The target is acylphosphatase from Rhodobacterales: MQVTEEFVLEGKLGSADLSPWLLRHAGKLGLAIALRVQTDERLEMTLSGAPDLLDAMEMGCLLGPYDIWVDSVARIRSGCRNGG

The starting nanobody, numbered sequentially along its chain: EVQLVESGGGLVQPGGSLRLSCAASGVTGIIFRKGWFRQAPGKGREFVATHSVKRGESRTNYADSVKGRFTISRDNAGNSVYLQMNSLRAEDTAVYYCLFQTVDPDDLDDDDIYWGQGTQVTVSS

The predicted pose of the binder on its target:
């Protein structure tokens, strides 16, 4: 089953390494990813895939690359409707 | 080559305590994150706790399900990380994996994540 969730990361995110890192890790998990908003303190992205793999991606977001600090990861389900 | 060895798992009664240890050998680069994840039967791998040190700043994070019961610690300059688990519950039953994350000091976007083979924790009467 495929679901879609919005992930919101907050922290010290002002590194050029963050978005390539996120794309690489989502790709390793087989998740579809679209980066929407990225500032020095906040990143919003949409992820789609199996629920267990979205859980694994949350683990990856908490890790992150060397040059950033992730203070929080929030997940907001947007695909719970299942009709579309 | 990098090897992570967990120890301290076992069988314990509900309400009991265990202390997990993980030691890394063969590490090259800078260890900037140490942590613990777990995998319960029939579930995916779940975040438990991390301790990170980058450029003199450190942070500790816990999963909500373990806050107040588990404490991560480490050697100050060593290659070891620990997890003190108190007030254990049946739902804490899982294989616990330690994790080390390193960065190449000559290329800070070149990171590696190393996982241990896991140690079983069973909380049962």
């Amino acid at each position: 089953m495929q679901v879609t969730e919005e992930f919101v990361l907050e922290g010290k995110l002002g590194s050029a390494d963050l978005s390539p890192w996120l794309l690489r890790h989502a790709g390793k998990l087989g998740l579809a990813i679209a980066l929407r908003v990225q500032t020095d303190e906040r990143l919003e992205m949409t992820l789609s895939g199996a629920p267990d793999l979205l859980d694994a991606m949350e683990m990856g977001c908490l890790l992150g690359p060397y040059d950033i600090w992730v203070d929080s990861v929030a997940r907001i389900r947007s695909g719970c409707r299942n009709g579309g | 080559e990098v090897q992570l060895v967990e120890s301290g798992g076992g069988l314990v009664q509900p309400g009991g305590s265990l202390r997990l240890s993980c030691a890394a050998s063969g590490v090259t680069g800078i260890i900037f994150r140490k942590g613990w994840f777990r995998q319960a039967p029939g579930k995916g791998r779940e975040f438990v706790a991390t301790h990170s040190v980058k450029r003199g700043e450190s942070r500790t994070n816990y999963a909500d399900s373990v806050k107040g019961r588990f404490t991560i610690s480490r050697d100050n300059a060593g290659n070891s990380v620990y997890l003190q688990m108190n007030s254990l519950r049946a739902e804490d039953t899982a294989v616990y994996y330690c994790l080390f994350q390193t960065v190449d000091p000559d290329d800070l976007d070149d990171d590696d994540i190393y996982w241990g083979q896991g140690t079983q924790v069973t909380v049962s009467s």

All structures and binding effects here are computed, not measured, and they may be mistaken.

## Round 1: R55G

If R55G is introduced into the binder, predicted binding stays about the same. Arg55, in CDR2, rests against the target's Tyr66, and glycine removes that side chain entirely. The variant cannot be placed reliably on the target, but the tie suggests this contact adds little. The starting design remains the current lead.

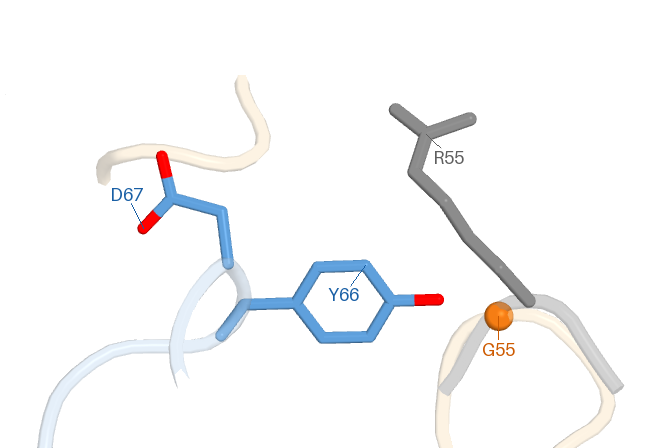
R55G near target Tyr66 and Asp67, with the old side chain in gray, the new residue in orange and the target's residues in blue. Here and below, any dashes link polar atoms that lie close in one sampled model; the text counts only contacts that most of the models share.

## Round 2: R55L, S58Y, R59Y

What R55L, S58Y and R59Y do together is reduce predicted binding. In CDR2, Arg55 leans on target Tyr66, Ser58 grazes Trp69, and Arg59 lies against Trp69 while forming a salt bridge with Asp71. The variant's position is uncertain and no mutation can be singled out, so all three are dropped.

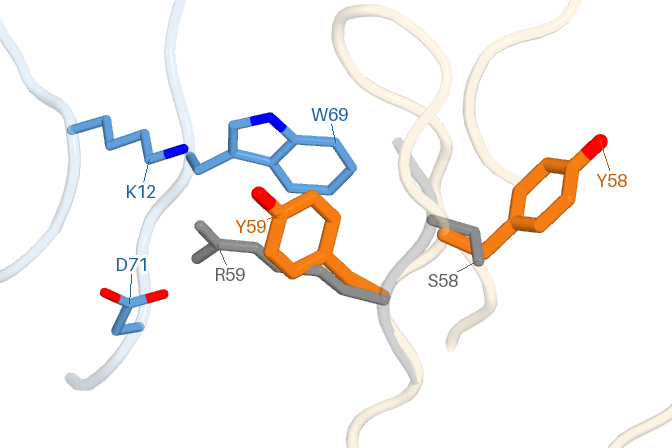
R59Y and S58Y, overlaid on the earlier design's pose, with target Lys12, Trp69 and Asp71.

## Round 3: R59A

In the R59A variant, the binder's predicted hold on the target is essentially unchanged. Alanine gives up the salt bridge with target Asp71, but also removes a positive charge close to target Lys12. Those effects may offset each other, though the model offers no dependable placement to check. Arg59 stays.

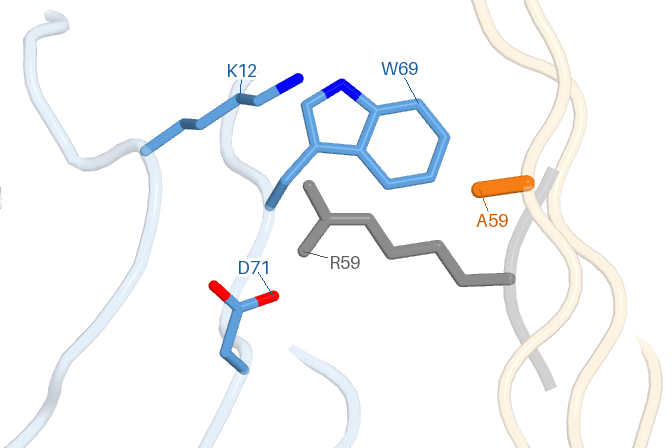
R59A beside target Lys12, Trp69 and Asp71.

## Round 4: K54V

The predicted affinity of the K54V variant comes out about even with the current lead. Lys54, in CDR2, hydrogen-bonds to the target backbone at Pro65, Tyr66 and Ile68, and lies against Tyr66 and Trp69. Valine cannot make those side-chain bonds, but it touches Asp67 and Trp69, and binder Arg55 now reaches Asp67 too. The new packing may compensate, but the mutation is not kept.

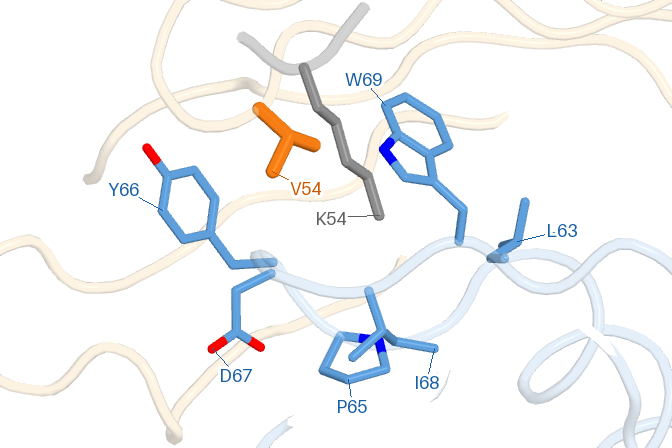
K54V along the target stretch from Pro65 to Trp69.

## Round 5: R33N

Carrying R33N, the modelled complex appears more stable than the current lead. Arg33, in CDR1, sits against target Leu63 and hydrogen-bonds to the backbone of Leu63 and Gly64. Asparagine keeps only the Leu63 bond. Meanwhile, binder Lys54 trades its backbone partner Tyr66 for Leu63, and Arg55 gains contact with Asp67.

A short, neutral amide may satisfy this backbone while leaving room for the lysine's positive charge. R33N joins the current lead.

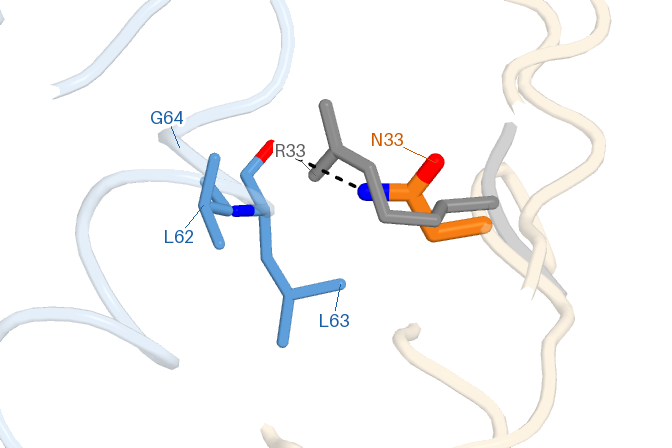
R33N next to target Leu62, Leu63 and Gly64.

## Round 6: S58R

With S58R, the binder is expected to bind about as tightly as the current lead. Neither serine nor arginine makes a lasting target contact from this CDR2 position, so the added charge apparently finds no partner. Ser58 stays.

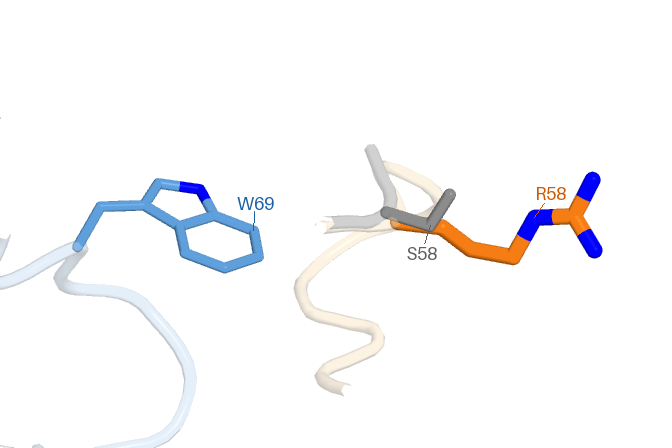
S58R with target Trp69.

## Round 7: F32Y, N33D, R59K

If F32Y, N33D and R59K are introduced together, predicted binding weakens sharply, and the variant has no clear placement. Phe32, in CDR1, normally nestles against target Pro65 and Tyr66, and tyrosine adds a hydroxyl there. Aspartate lacks the side-chain hydrogen-bond donor that Asn33 can offer the Leu63 backbone. Lysine keeps Arg59's charge but loses the flat tip suited to Trp69. Any of these could matter, and none is kept.

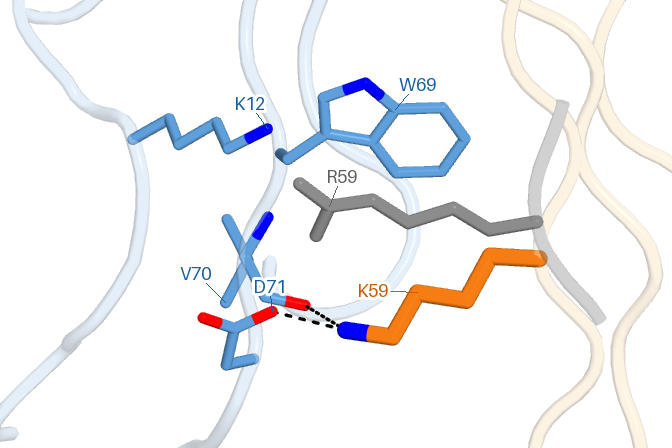
R59K near target Lys12, Trp69 and Asp71.

## Round 8: R55K

What R55K does, basically, is leave predicted binding as it was. Lysine keeps the contact with target Asp67 but no longer leans on Tyr66, while binder Glu57 gains a salt bridge with target Lys12. The hydrogen bond from residue 55's backbone to Tyr66 survives, and it needs no particular side chain. The current lead is unchanged.

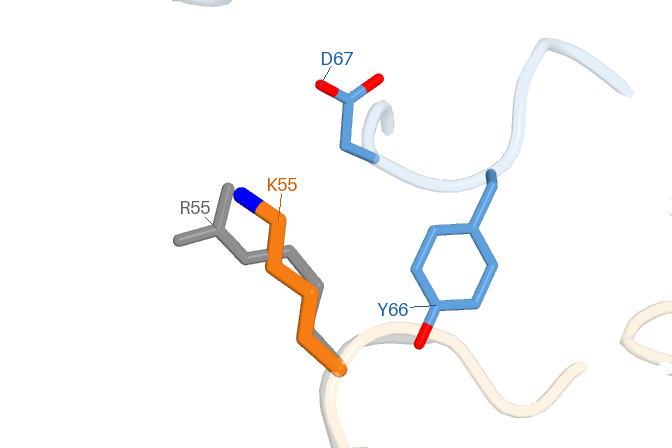
R55K beside target Tyr66 and Asp67.

## Round 9: R59Y

In the R59Y variant, the binder's predicted hold is far weaker, and the model settles on no definite arrangement. Arg59's salt bridge with target Asp71 is necessarily lost, but alanine lost it too at no evident cost, albeit in the starting design. The likelier problem is fitting a bulky, rigid ring beside Trp69. Arg59 stays.

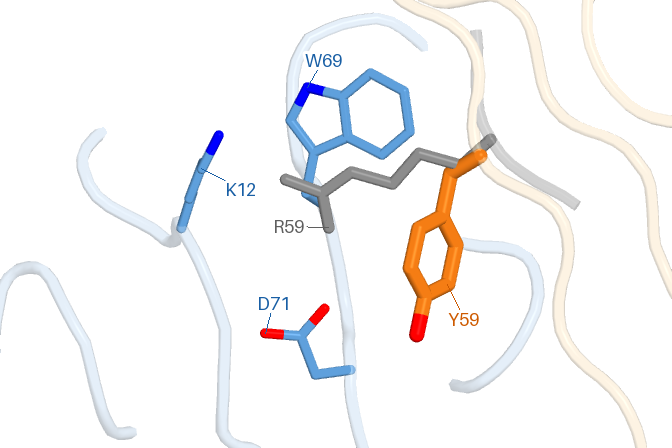
R59Y with target Lys12, Trp69 and Asp71.

## Round 10: D111T

The predicted affinity of the D111T variant comes out ahead of the current lead. Like aspartate, threonine at this CDR3 position touches and hydrogen-bonds to target Trp21, and its backbone adds a bond to Lys28. Binder Asp107 gains a salt bridge with Arg24, while Asp109 settles against Pro20 and Trp21 and no longer sits close to the like charge of target Asp17.

Removing one charge from this very acidic loop may let the rest fit the target's helix better. D111T is carried forward.

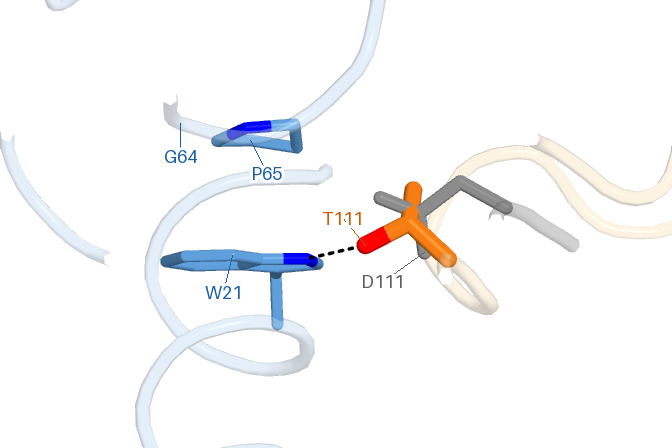
D111T with target Trp21, Gly64 and Pro65.

## Round 11: R55G

Carrying R55G, the modelled complex appears about as stable as the current lead, which now includes Asn33 and Thr111. Glycine loses arginine's side-chain contacts with target Tyr66 and Asp67 but preserves the backbone bond to Tyr66. The side chain again looks dispensable, though the mutation is not adopted here.

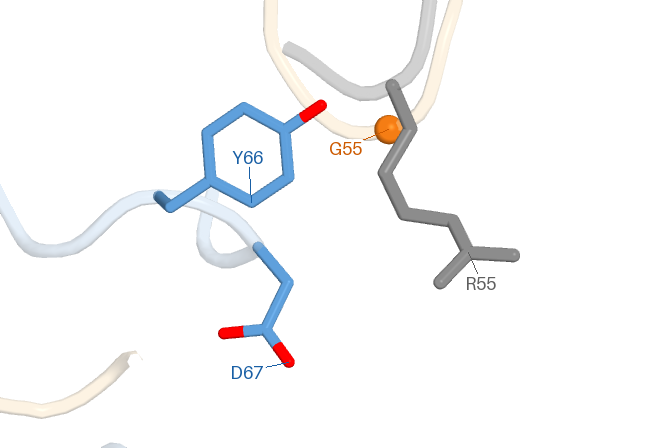
R55G next to target Tyr66 and Asp67.

## Round 12: K34R, R55G, D107Y

With K34R, R55G and D107Y, the binder is expected to bind more tightly. Residue 34, in CDR1, has no persistent target contact before or after, and Gly55 keeps its backbone bond to Tyr66. In CDR3, Tyr107 gives up aspartate's salt bridge with target Arg24 and finds no regular partner, while Asp109 loses touch with Trp21.

These contacts do not explain the gain. R55G alone was neutral, which points to the other two mutations or to the combination. All three enter the current lead.

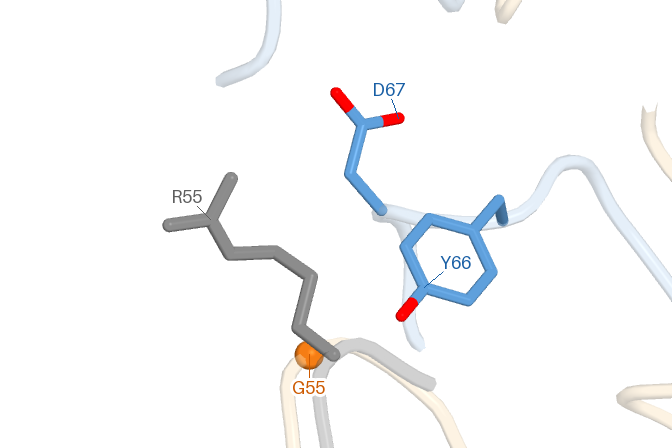
R55G with target Tyr66 and Asp67.

## Round 13: N33R, K54I, L108P

If N33R, K54I and L108P are introduced together, predicted binding drops steeply, leaving no trustworthy model of the complex. N33R undoes an earlier gain. Isoleucine cannot reproduce Lys54's bonds to the target backbone at Leu63, Pro65 and Ile68, although valine was tolerated in the starting design. Proline replaces a CDR3 leucine that touches target Tyr66, and may also kink the loop. The causes cannot be separated, and the current lead stands.

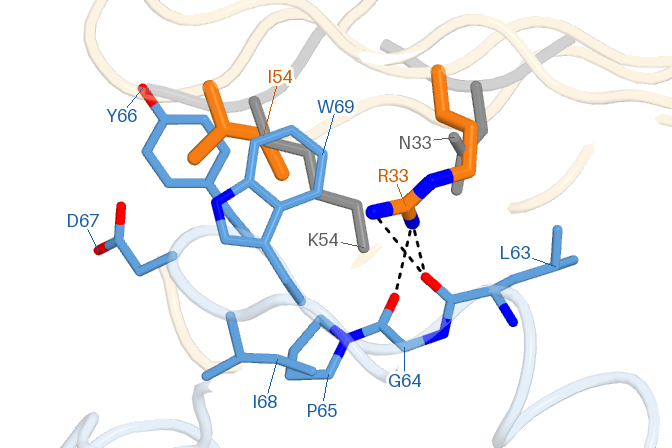
K54I and N33R along the target stretch from Leu63 to Trp69.

## Round 14: S52N, E57W, V103F

What S52N, E57W and V103F do together is greatly reduce predicted binding. Ser52 and Glu57, in CDR2, both contact target Trp69, while Val103, in CDR3, contacts Tyr66. Every replacement is larger, so crowding around these two rings is plausible, though the variant's position is too uncertain to confirm it. None is kept.

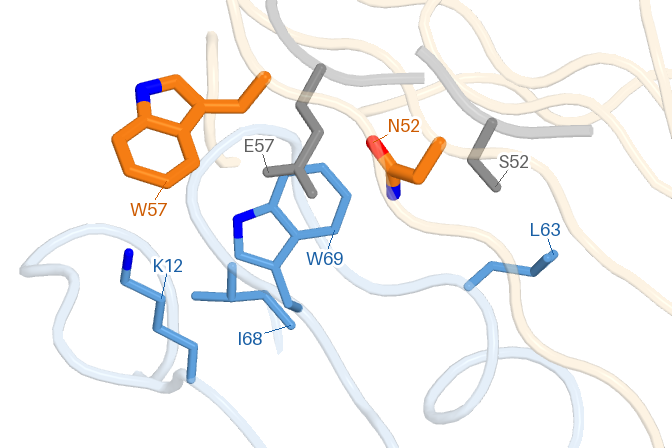
E57W and S52N near target Lys12, Ile68 and Trp69.

## Round 15: V53I, K54G, D109E

In the V53I, K54G and D109E variant, the predicted hold is much weaker, with no convincing placement. Val53, in CDR2, only brushes target Tyr66. Glycine removes both Lys54's hydrogen bonds and its packing, with nothing like valine's bulk to compensate. Glutamate lengthens Asp109, which fits against target Asp17 and Pro20 and pairs with Arg24. Losing the lysine is a reasonable suspect, but it is not isolated. All three are discarded.

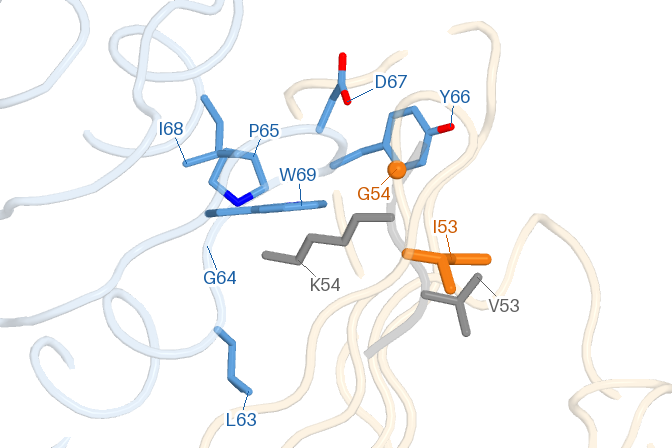
K54G and V53I beside target Pro65, Tyr66, Ile68 and Trp69.

## Round 16: N33W

The predicted affinity of the N33W variant falls far behind the current lead. A large indole replaces the small amide bonded to the target's Leu63 backbone. The new contacts are unresolved, but since asparagine also outperformed arginine, the site probably favors a compact side chain. Asn33 stays.

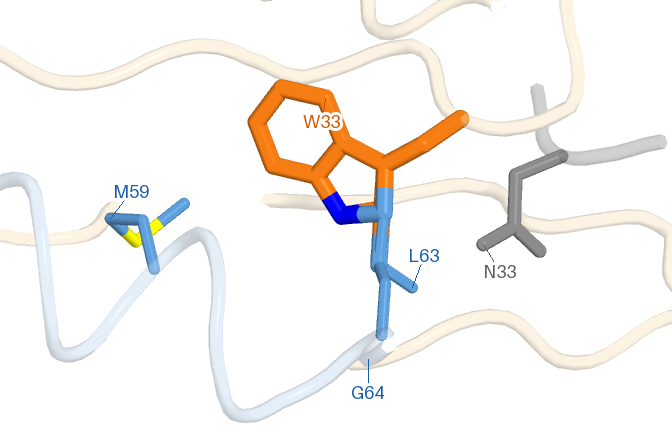
N33W near target Met59, Leu63 and Gly64.

## Round 17: F32W, L108I, D112E

Carrying F32W, L108I and D112E, the modelled complex appears far less stable than the current lead. Phe32 meets target Pro65 and Tyr66, Leu108 also meets Tyr66, and Asp112, in CDR3, only skims Lys28. A larger ring or a shifted branch could spoil the fit around Tyr66, but with three changes and no reliable placement, that is tentative. None is kept.

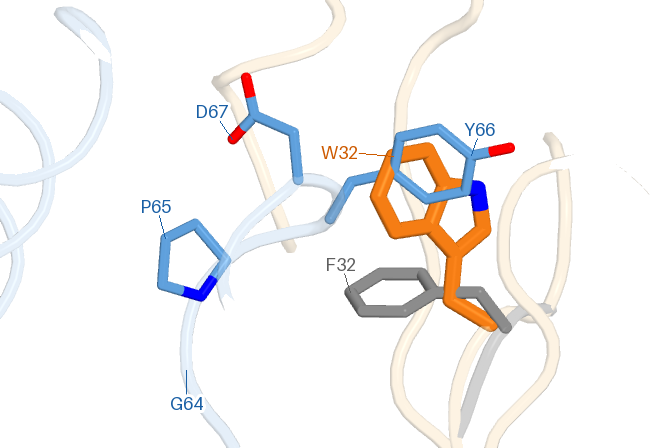
F32W, overlaid on the earlier design's pose, with target Pro65 and Tyr66.

## Round 18: T111D

With T111D, the binder is expected to bind less tightly. Thr111 hydrogen-bonds to target Trp21 and, through its backbone, to Lys28. Aspartate looks well connected, bonding to Trp21 and His25 and forming a salt bridge with Arg24. Its neighbors lose out, however: binder Asp109 gives up its bridge to Arg24, and Asp110 loses its packing against Arg24 and its bridge to Lys28. The extra acid seems to compete with them, so Thr111 stays.

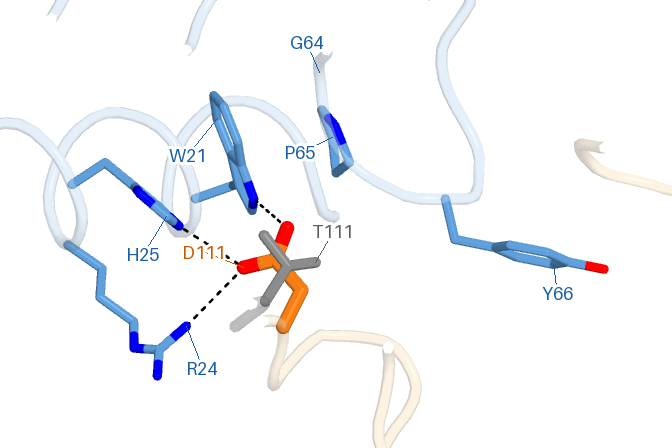
T111D with target Trp21, Arg24 and His25.

## What this target wants

The best design overall comes from round 12 and carries R33N, K34R, R55G, D107Y and D111T: EVQLVESGGGLVQPGGSLRLSCAASGVTGIIFNRGWFRQAPGKGREFVATHSVKGGESRTNYADSVKGRFTISRDNAGNSVYLQMNSLRAEDTAVYYCLFQTVDPDYLDDTDIYWGQGTQVTVSS

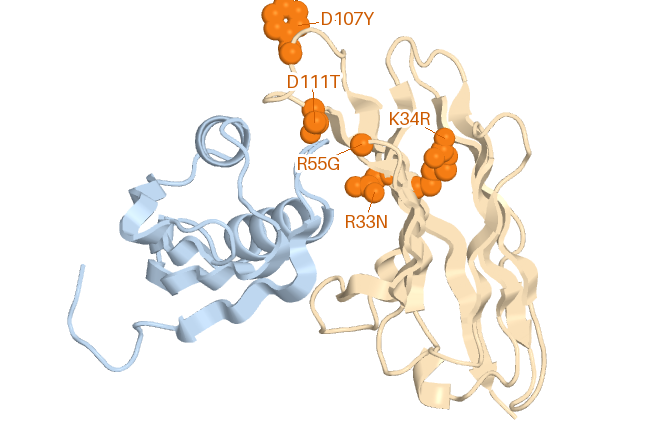
The whole final complex, with the target in pale blue, the binder in pale orange and the side chains that differ from the start as orange spheres.

Its predicted binding is far better than the starting design's, though the modelled interface is only moderately certain.

Along the target's Leu63 to Ile68 backbone, the predictions favor well-placed hydrogen-bonding groups: a compact, neutral Asn33, alongside Lys54 and Gln101. Nonpolar surfaces surround them. Binder Phe32, Val103 and Leu108 meet Tyr66, Leu99 and Ile113 cover Leu63, and framework residues Phe37, Arg45 and Trp115 contact Met59. Target Trp69 is flanked by binder Ser52, Lys54, Glu57 and Arg59. Many of these positions were never varied alone, so their support is mainly structural.

At the target helix bearing Trp21, Arg24 and Lys28, the predictions favor acidic residues at binder positions 109 and 110, followed by a neutral, hydrogen-bonding threonine at 111. Position 55 seems to need only its backbone, and 58 makes no lasting contact.

The predictions disfavor bulky aromatics at 33 and 59, another acid at 111 and, less certainly, combinations that enlarge the residues around target Tyr66 and Trp69 or strip away the side chain at binder position 54.